# Mutating a minibinder against the acetylase RimI

The target is the ribosomal protein S18 acetylase RimI from Gammaproteobacteria, or possibly one domain of it.

Target sequence: MNRVRKARADDAPRLWQLRIDAILCGCRGHYPRALLDRWTQGTLNNEFVNQVRERFWVIEQCRRVIASGTIDLDSGKLDAIFVCPSAMGTGVGRNMMNHLQHLALDAGLTQIHLEATLNAASFYRRLGFKGDTPSLYHSPRGFNLACILMHKPIA

Starting binder sequence: MTPEQREYIALLVAAQPYLSPEDFDEASNNEDSSESMRASVRKLIPKLRAAGQTKLAEKFEKFLEQ

Folding the sequences together gives this model.
């Protein structure tokens, strides 16, 4: 049984690894491997722990965290939904999106939006997101990614 | 955003799988003027051809013809 809950600071090591696994598995073949290595390099730091504590939601299955997601409730921007590779394609990503959309509705938002990685655009389209505008994501970590701008009316 | 900038970004998005992170980063930071975009396109054409991406390189060449 899947359980959605707010992340805690002690989830951070698991979420750090989940992010790495999801990027390397999900983005394979859509971006150069050298880019994915740069995106996933480094070690868990206090900034990530703070973001986990302040902004992350998780899905647990059998007491194991298998997905994460974040949304900025001021702007309606989702950062990313990460699903561990073994749970990909099982509806877990939809479950997380439904939760984040509910939070946005409760906050009074009428639209949510995101920058989709090239491999994820079809997943978001199946969840009702629209848009196909190519764009560039400029990472605060000093690298850039091709992405697709997408949005979804929710009110 | 101008039509030229939109086309440039679309070309870069299509090209990213075939470029080094360094080349993609440089081009991504050159989107602010027609001159810088065109300079990046000229630099990237031979790299795309070396990667076997002939059709994409031709799209980059067409960008310069406008």
């Amino acid at each position: 049984m899947n359980r959605v809950r707010k992340a805690r600071a002690d989830d951070a090591p698991r979420l750090w690894q989940l992010r790495i696994d999801a990027i390397l598995c999900g983005c394979r073949g859509h971006y150069p491997r050298a880019l994915l290595d740069r995106w996933t390099q480094g070690t868990l730091n206090n900034e990530f722990v703070n973001q986990v504590r302040e902004r992350f939601w998780v899905i647990e299955q059998c007491r194991r965290v298998i997905a994460s997601g974040t949304i900025d409730l001021d702007s309606g921007k989702l950062d990313a939904i990460f699903v561990c590779p073994s749970a990909m394609g099982t509806g877990v990503g939809r479950n997380m999106m439904n939760h984040l959309q509910h939070l946005a509705l409760d906050a009074g938002l009428t639209q949510i939006h995101l920058e989709a990685t090239l491999n994820a655009a079809s997943f978001y389209r199946r969840l009702g997101f629209k848009g196909d505008t190519p764009s560039l994501y400029h990472s605060p970590r000093g690298f850039n990614l091709a992405c697709i701008l997408m949005h979804k009316p929710i009110a | 955003m101008t039509p030229e900038q939109r086309e440039y970004i679309a070309l870069l998005v299509a090209a990213q799988p075939y470029l080094s992170p360094e080349d993609f980063d440089e081009a991504s930071n050159n989107e602010d003027s027609s001159e810088s975009m065109r300079a990046s396109v000229r630099k990237l054409i031979p790299k795309l051809r070396a990667a076997g991406q002939t059709k994409l390189a031709e799209k980059f060449e067409k960008f310069l013809e406008q």

All structures and effects described here are predictions from a structural model, plausible but not verified by experiment.

## Candidate 1

Problem: What does K55E, in helix 4 of the starting binder, do?

Solution: Predicted binding is essentially unchanged. Neither lysine nor glutamate makes lasting contact with the target, which probably explains why reversing the charge matters so little. The starting design remains the running best.

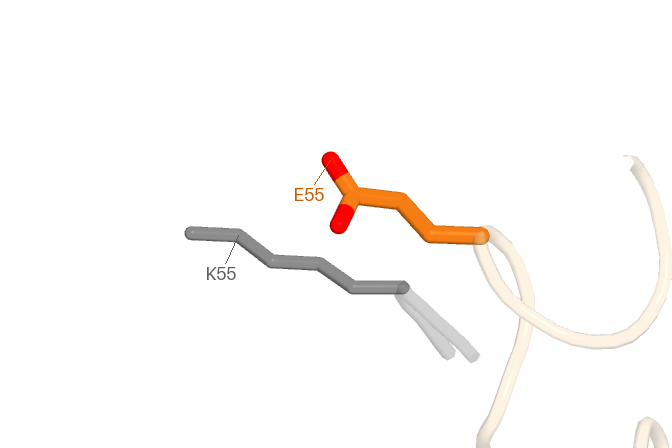
Binder mutation K55E, with no target residue near enough to draw; close-ups show old side chains in gray, new ones in orange and target residues in blue. Only one of the repeated predictions is pictured each time, with dashes for its possible hydrogen bonds; the description keeps to bonds found in a majority of the models.

## Candidate 2

Problem: How does S28Y, in binder helix 2, affect binding?

Solution: It is predicted to diminish binding. The small serine rests against target N144, whereas with tyrosine the binder cannot be placed reliably. The aromatic ring may be too bulky for this spot. Serine stays.

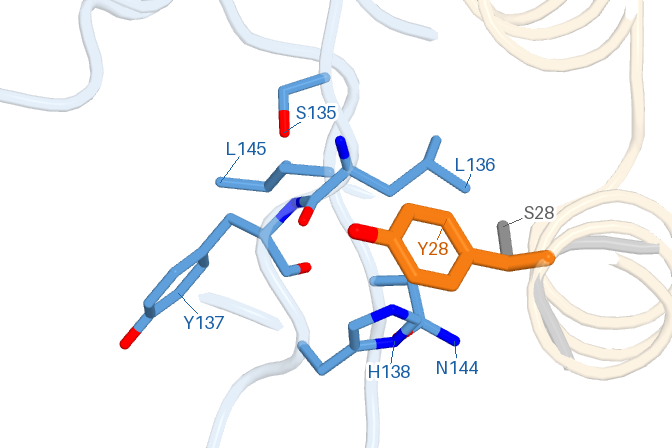
S28Y laid onto the earlier pose, with target L136, H138 and N144 among the residues shown.

## Candidate 3

Problem: What happens with S28A at the same position?

Solution: Predicted binding is improved. Alanine keeps the contact with target N144, although binder F24 loses touch with target A146. No new contact explains the gain, but alanine favors a helix more than serine does and has no hydroxyl to strip of water. This candidate becomes the running best.

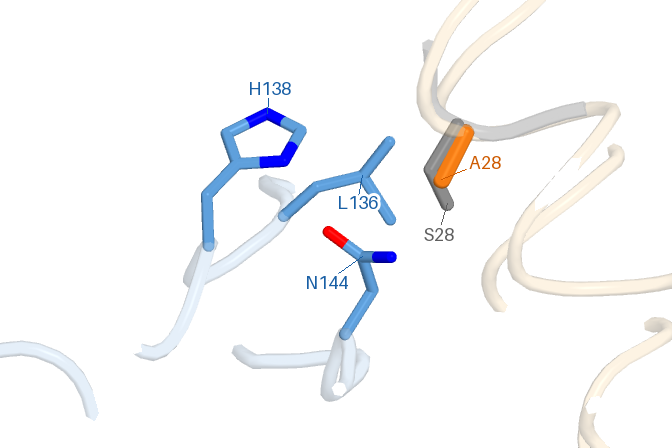
S28A beside target L136, H138 and N144.

## Candidate 4

Problem: What is the effect of E65A, near the binder's C-terminus?

Solution: The mutation is predicted to be neutral. This helix 4 position has no persistent contact with the target as either glutamate or alanine. The running best keeps E65.

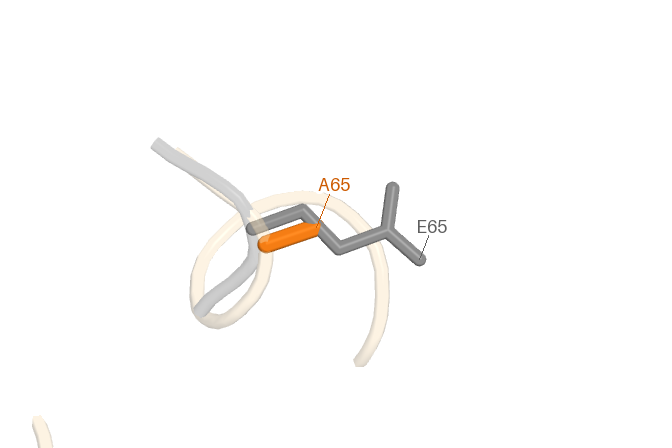
E65A, with no target residue close enough to draw.

## Candidate 5

Problem: How does the binder fare with A10F in helix 1 and A28Q in helix 2?

Solution: Together they are predicted to be strongly deleterious. In the running best, A10 lies against target P134 and A28 against target N144. With both enlarged, no dependable binding arrangement emerges. Crowding is plausible at either site, but this candidate cannot separate the two. Both alanines stay.

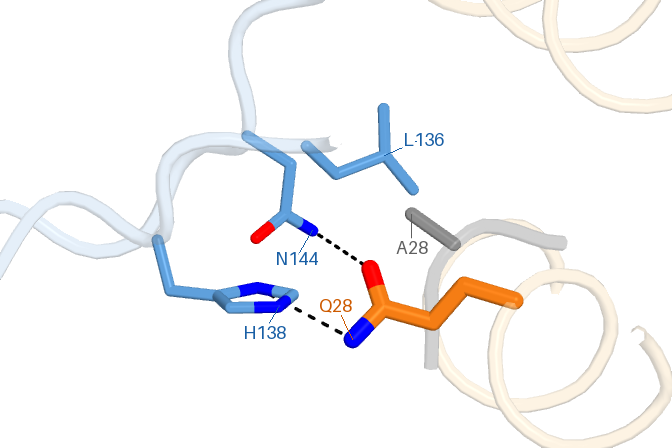
The A28Q mutation of this pair, near target L136, H138 and N144.

## Candidate 6

Problem: What follows from combining I9N and P17M, both in binder helix 1?

Solution: The pair is predicted to boost binding. Binder I9 covers target P134, S135 and L136, while asparagine reaches only L136. At position 17, proline merely grazes target H30 and P32, whereas methionine settles against Y31 and P32.

The longer nonpolar side chain on this target loop may outweigh the contact lost at position 9, though the pair alone cannot establish that. Both mutations enter the running best.

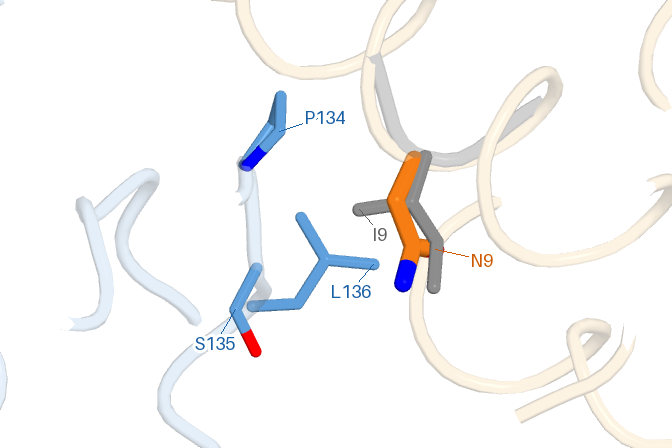
The I9N mutation of this pair, beside target P134, S135 and L136.

## Candidate 7

Problem: What does N9M do in binder helix 1?

Solution: Predicted binding is reduced. Methionine keeps asparagine's contact with target L136 and adds P134, so the contacts do not explain the decline. Touching more of the target need not mean fitting it better. The running best retains N9.

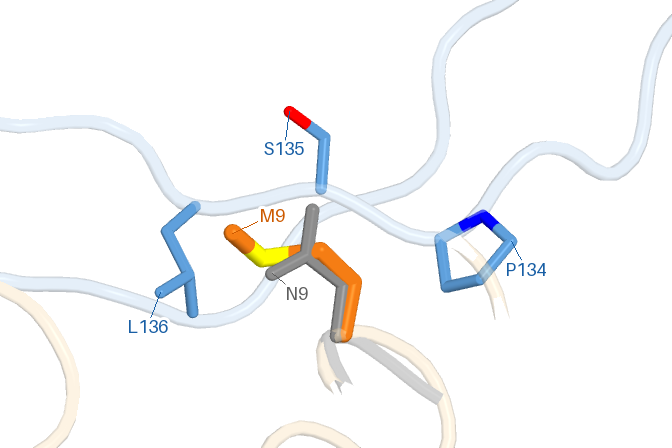
N9M beside target P134, S135 and L136.

## Candidate 8

Problem: How does A28Q behave on its own in the running best?

Solution: It is predicted to diminish binding sharply. Alanine sits against target N144, but glutamine leaves the binder's placement uncertain. This mutation could therefore account for the outcome of candidate 5, leaving the effect of A10F unknown. With tyrosine also disfavored, position 28 appears to have room only for a small side chain. Alanine stays.

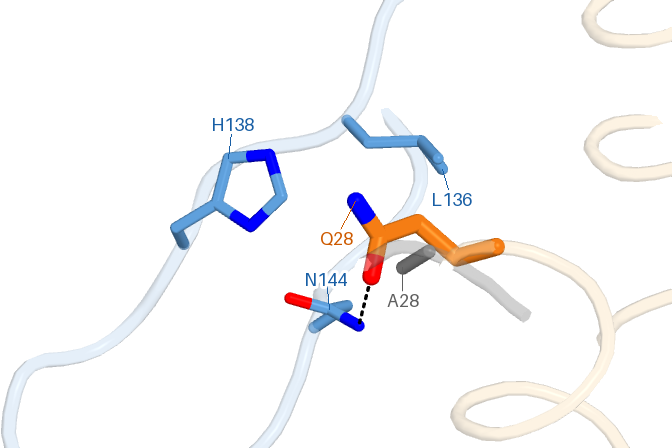
A28Q near target L136, H138 and N144.

## Candidate 9

Problem: What comes of M17L in binder helix 1 together with L19I in the following loop?

Solution: Predicted binding is greatly reduced. L17 keeps methionine's contacts with target Y31 and P32 and adds H30, while I19 loses the light touch that leucine has with target P32. Elsewhere, binder Q16 gains contact with target P32 and binder F24 with target A146, but Q16 loses its hydrogen bond to the backbone of target N144.

That bond may matter more than the added packing. Neither mutation can be blamed individually, and neither is kept.

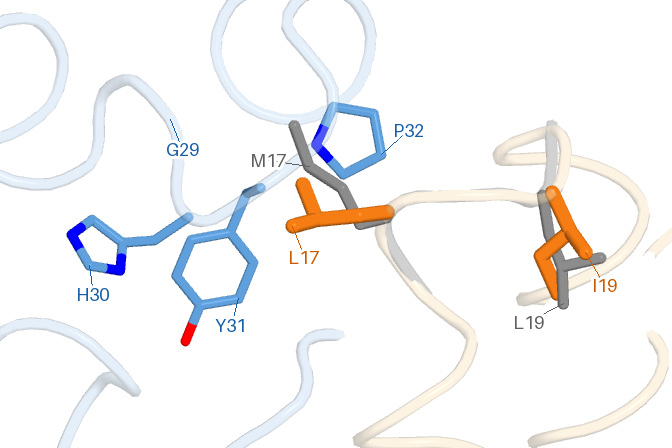
M17L and L19I beside target G29, H30, Y31 and P32.

## Candidate 10

Problem: What is the effect of P21E, at the start of binder helix 2?

Solution: The mutation is predicted to be highly deleterious. Proline leans on A34 in a target helix, and with glutamate no well-defined complex is found. Proline suits the first turn of a helix and offers a compact nonpolar ring, and losing either property could be costly. P21 stays.

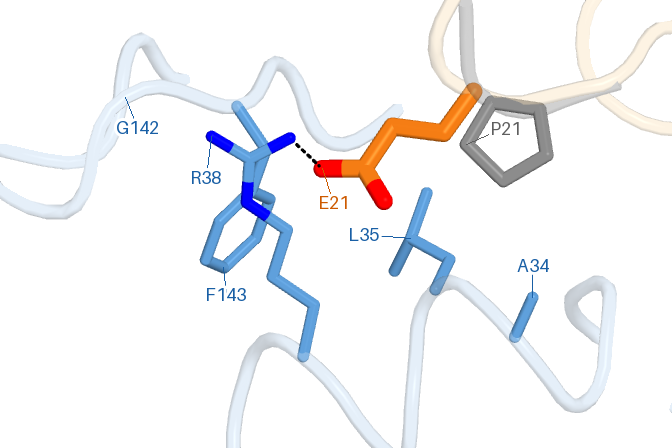
P21E near target A34, L35, R38, G142 and F143.

## Candidate 11

Problem: How do D25P in binder helix 2 and E31A in a binder loop affect binding?

Solution: They are predicted to diminish it severely. D25 forms a salt bridge with target R38 and hydrogen-bonds to target N144, including its backbone. E31 hydrogen-bonds to target H138. The candidate lacks both carboxylates and has no reliable docking position. Proline may also distort helix 2, but the share of each mutation is unknown. Both are dropped.

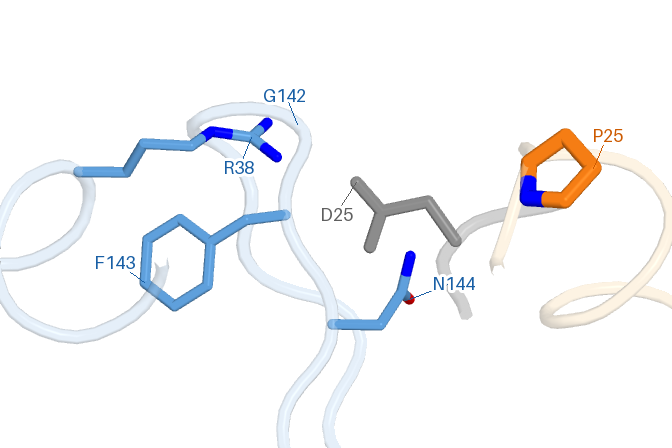
The D25P mutation of this pair laid onto the earlier pose, with target R38, G142, F143 and N144.

## Candidate 12

Problem: What happens with D25T alone?

Solution: Predicted binding is reduced. Threonine touches target N144 and preserves the hydrogen bond to its backbone, and binder F24 regains contact with target A146. However, aspartate's other hydrogen bond to N144 disappears, as does the salt bridge with target R38. A neutral hydroxyl apparently replaces only part of what the carboxylate does. D25 stays.

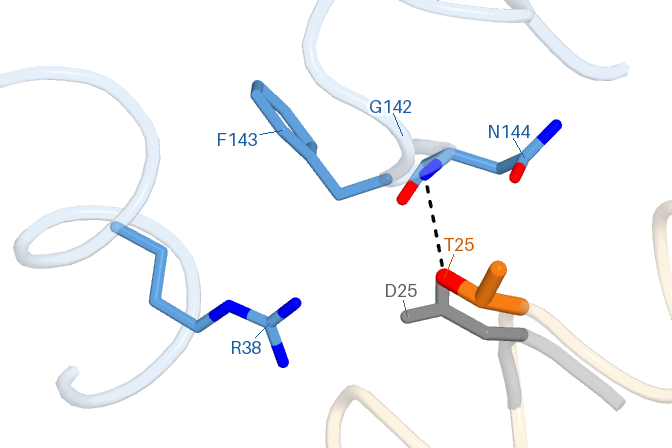
D25T beside target R38, G142, F143 and N144.

## Candidate 13

Problem: What does N9I, which restores the binder's original residue, do?

Solution: It is predicted to be beneficial. Where asparagine meets only target L136, isoleucine spans P134, S135 and L136, and binder M17 now also reaches target H30. Since methionine at position 9 is disfavored, isoleucine's branched shape probably matters as well as its nonpolar character.

This candidate becomes the running best. It differs from candidate 3 only by P17M, so the predicted gain over that design belongs to M17.

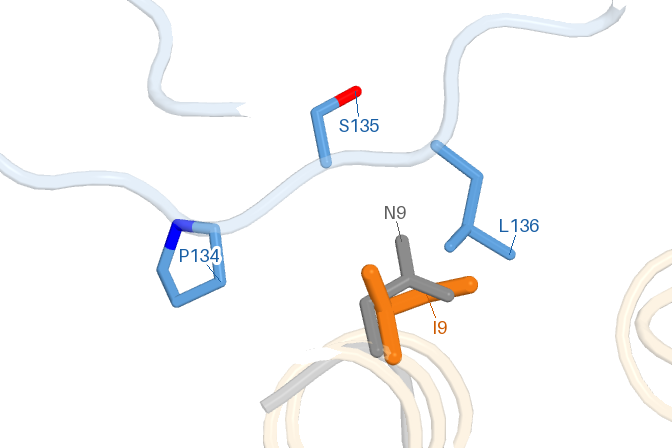
N9I beside target P134, S135 and L136.

## Candidate 14

Problem: How does the binder respond to Q16V in helix 1?

Solution: Predicted binding is reduced by a wide margin. Glutamine lies against target Y31 and A146 and hydrogen-bonds to the backbone of target N144 and A146. Valine is shorter and has no amide to make those bonds. The binder shifts, leaving V16 just brushing target L118, which suggests that glutamine anchors it to the target strand. Q16 stays.

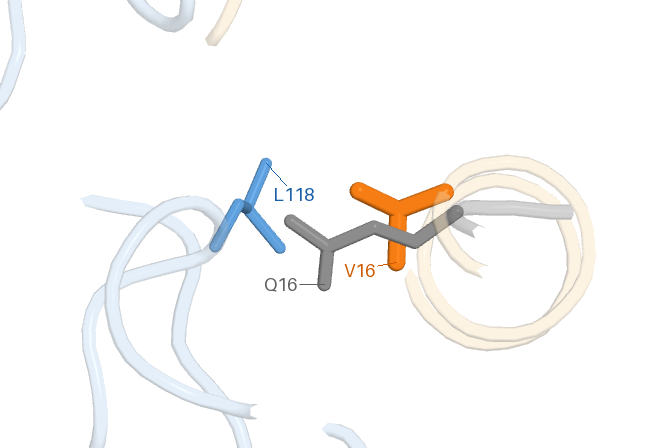
Q16V with the old binder laid onto the new pose, and target L118 shown.

## Candidate 15

Problem: What is the effect of P21A in binder helix 2?

Solution: This mutation is predicted to diminish binding greatly. Proline meets target A34, while the alanine variant has no trustworthy placement. Small, neutral alanine is disfavored just as glutamate is, so the likely cause is the loss of proline's ring or backbone rigidity. Proline is retained.

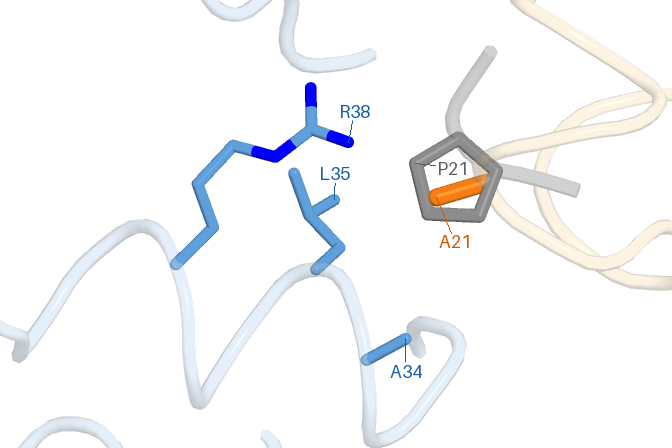
P21A laid onto the earlier pose, near target A34, L35 and R38.

## Candidate 16

Problem: What happens when the binder carries both Q16V and P21A?

Solution: The combination is predicted to be strongly deleterious. It removes the glutamine that bonds to the backbone of target N144 and A146 along with the proline that meets target A34, and the binder's position becomes uncertain. Each mutation is damaging alone, and there is no sign that one compensates for the other. Neither is kept.

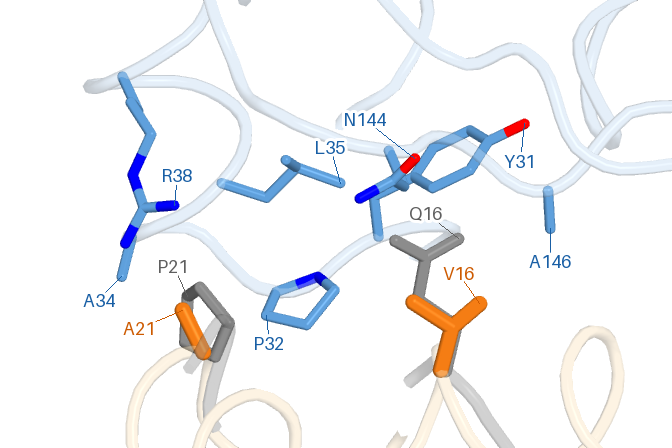
Q16V and P21A laid onto the earlier pose, with target Y31, A34, N144 and A146 among the residues shown.

## Candidate 17

Problem: How do A10R in binder helix 1 and F24I in helix 2 affect binding?

Solution: Predicted binding is much reduced. A10 touches target P134 and F24 rests on target L136 and N144, but the double mutant yields no credible arrangement. Arginine may crowd P134, or isoleucine may leave a gap where the aromatic ring sits. Neither is tested alone, and the running best stands.

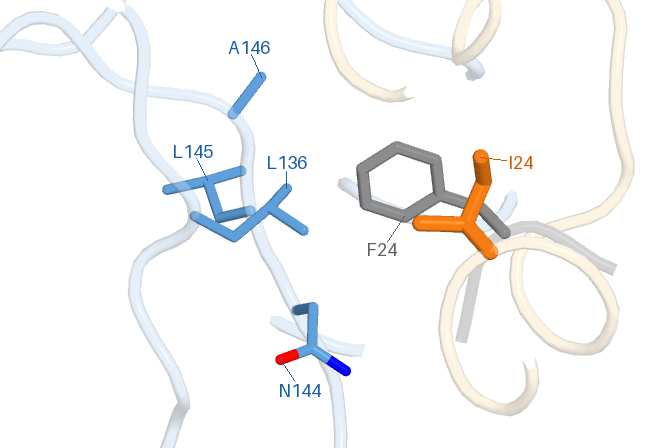
The F24I mutation of this pair, near target L136, N144, L145 and A146.

## Candidate 18

Problem: What does E65A do in the current running best?

Solution: Once again, predicted binding is about the same. Binder position 65 remains out of lasting contact with the target with either side chain, and glutamate is kept.

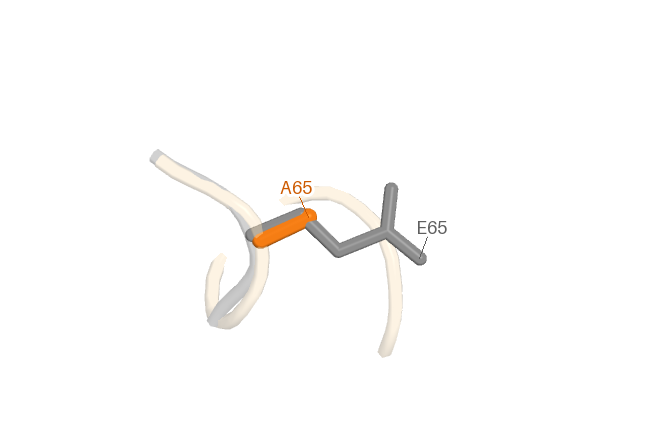
E65A, with no target residue within drawing range.

## What this target wants

The best design overall is candidate 13, which differs from the start by P17M and S28A. Its predicted binding is greatly improved, and its interface is modelled with confidence.

Final binder sequence: MTPEQREYIALLVAAQMYLSPEDFDEAANNEDSSESMRASVRKLIPKLRAAGQTKLAEKFEKFLEQ

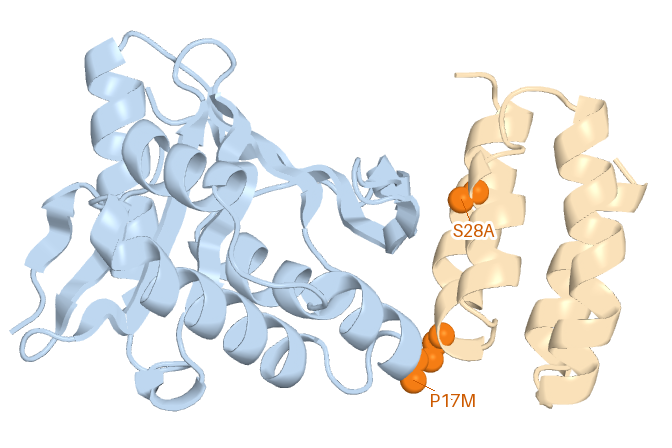
The whole final complex, with the target in pale blue, the binder in pale orange and the side chains that differ from the start as orange spheres.

The predictions favor polar anchors on the target strand around N144. Binder Q16 supplies an amide for the backbone of target N144 and A146, and binder D25 a carboxylate for target N144 and R38.

Around these anchors, they favor well-fitted nonpolar side chains on the binder: branched I9 on target P134 to L136, long M17 along the target loop from G29 to P32, rigid P21 against target A34, and small A28 against target N144. Binder A10, V13, F24 and E31 also contact the target, but no candidate isolates their contributions.

The predictions argue against bulk at binder position 28, methionine or asparagine at position 9, and replacing Q16, P21 or D25. The mutations tried at binder positions 55 and 65, away from the interface, offer no predicted gain.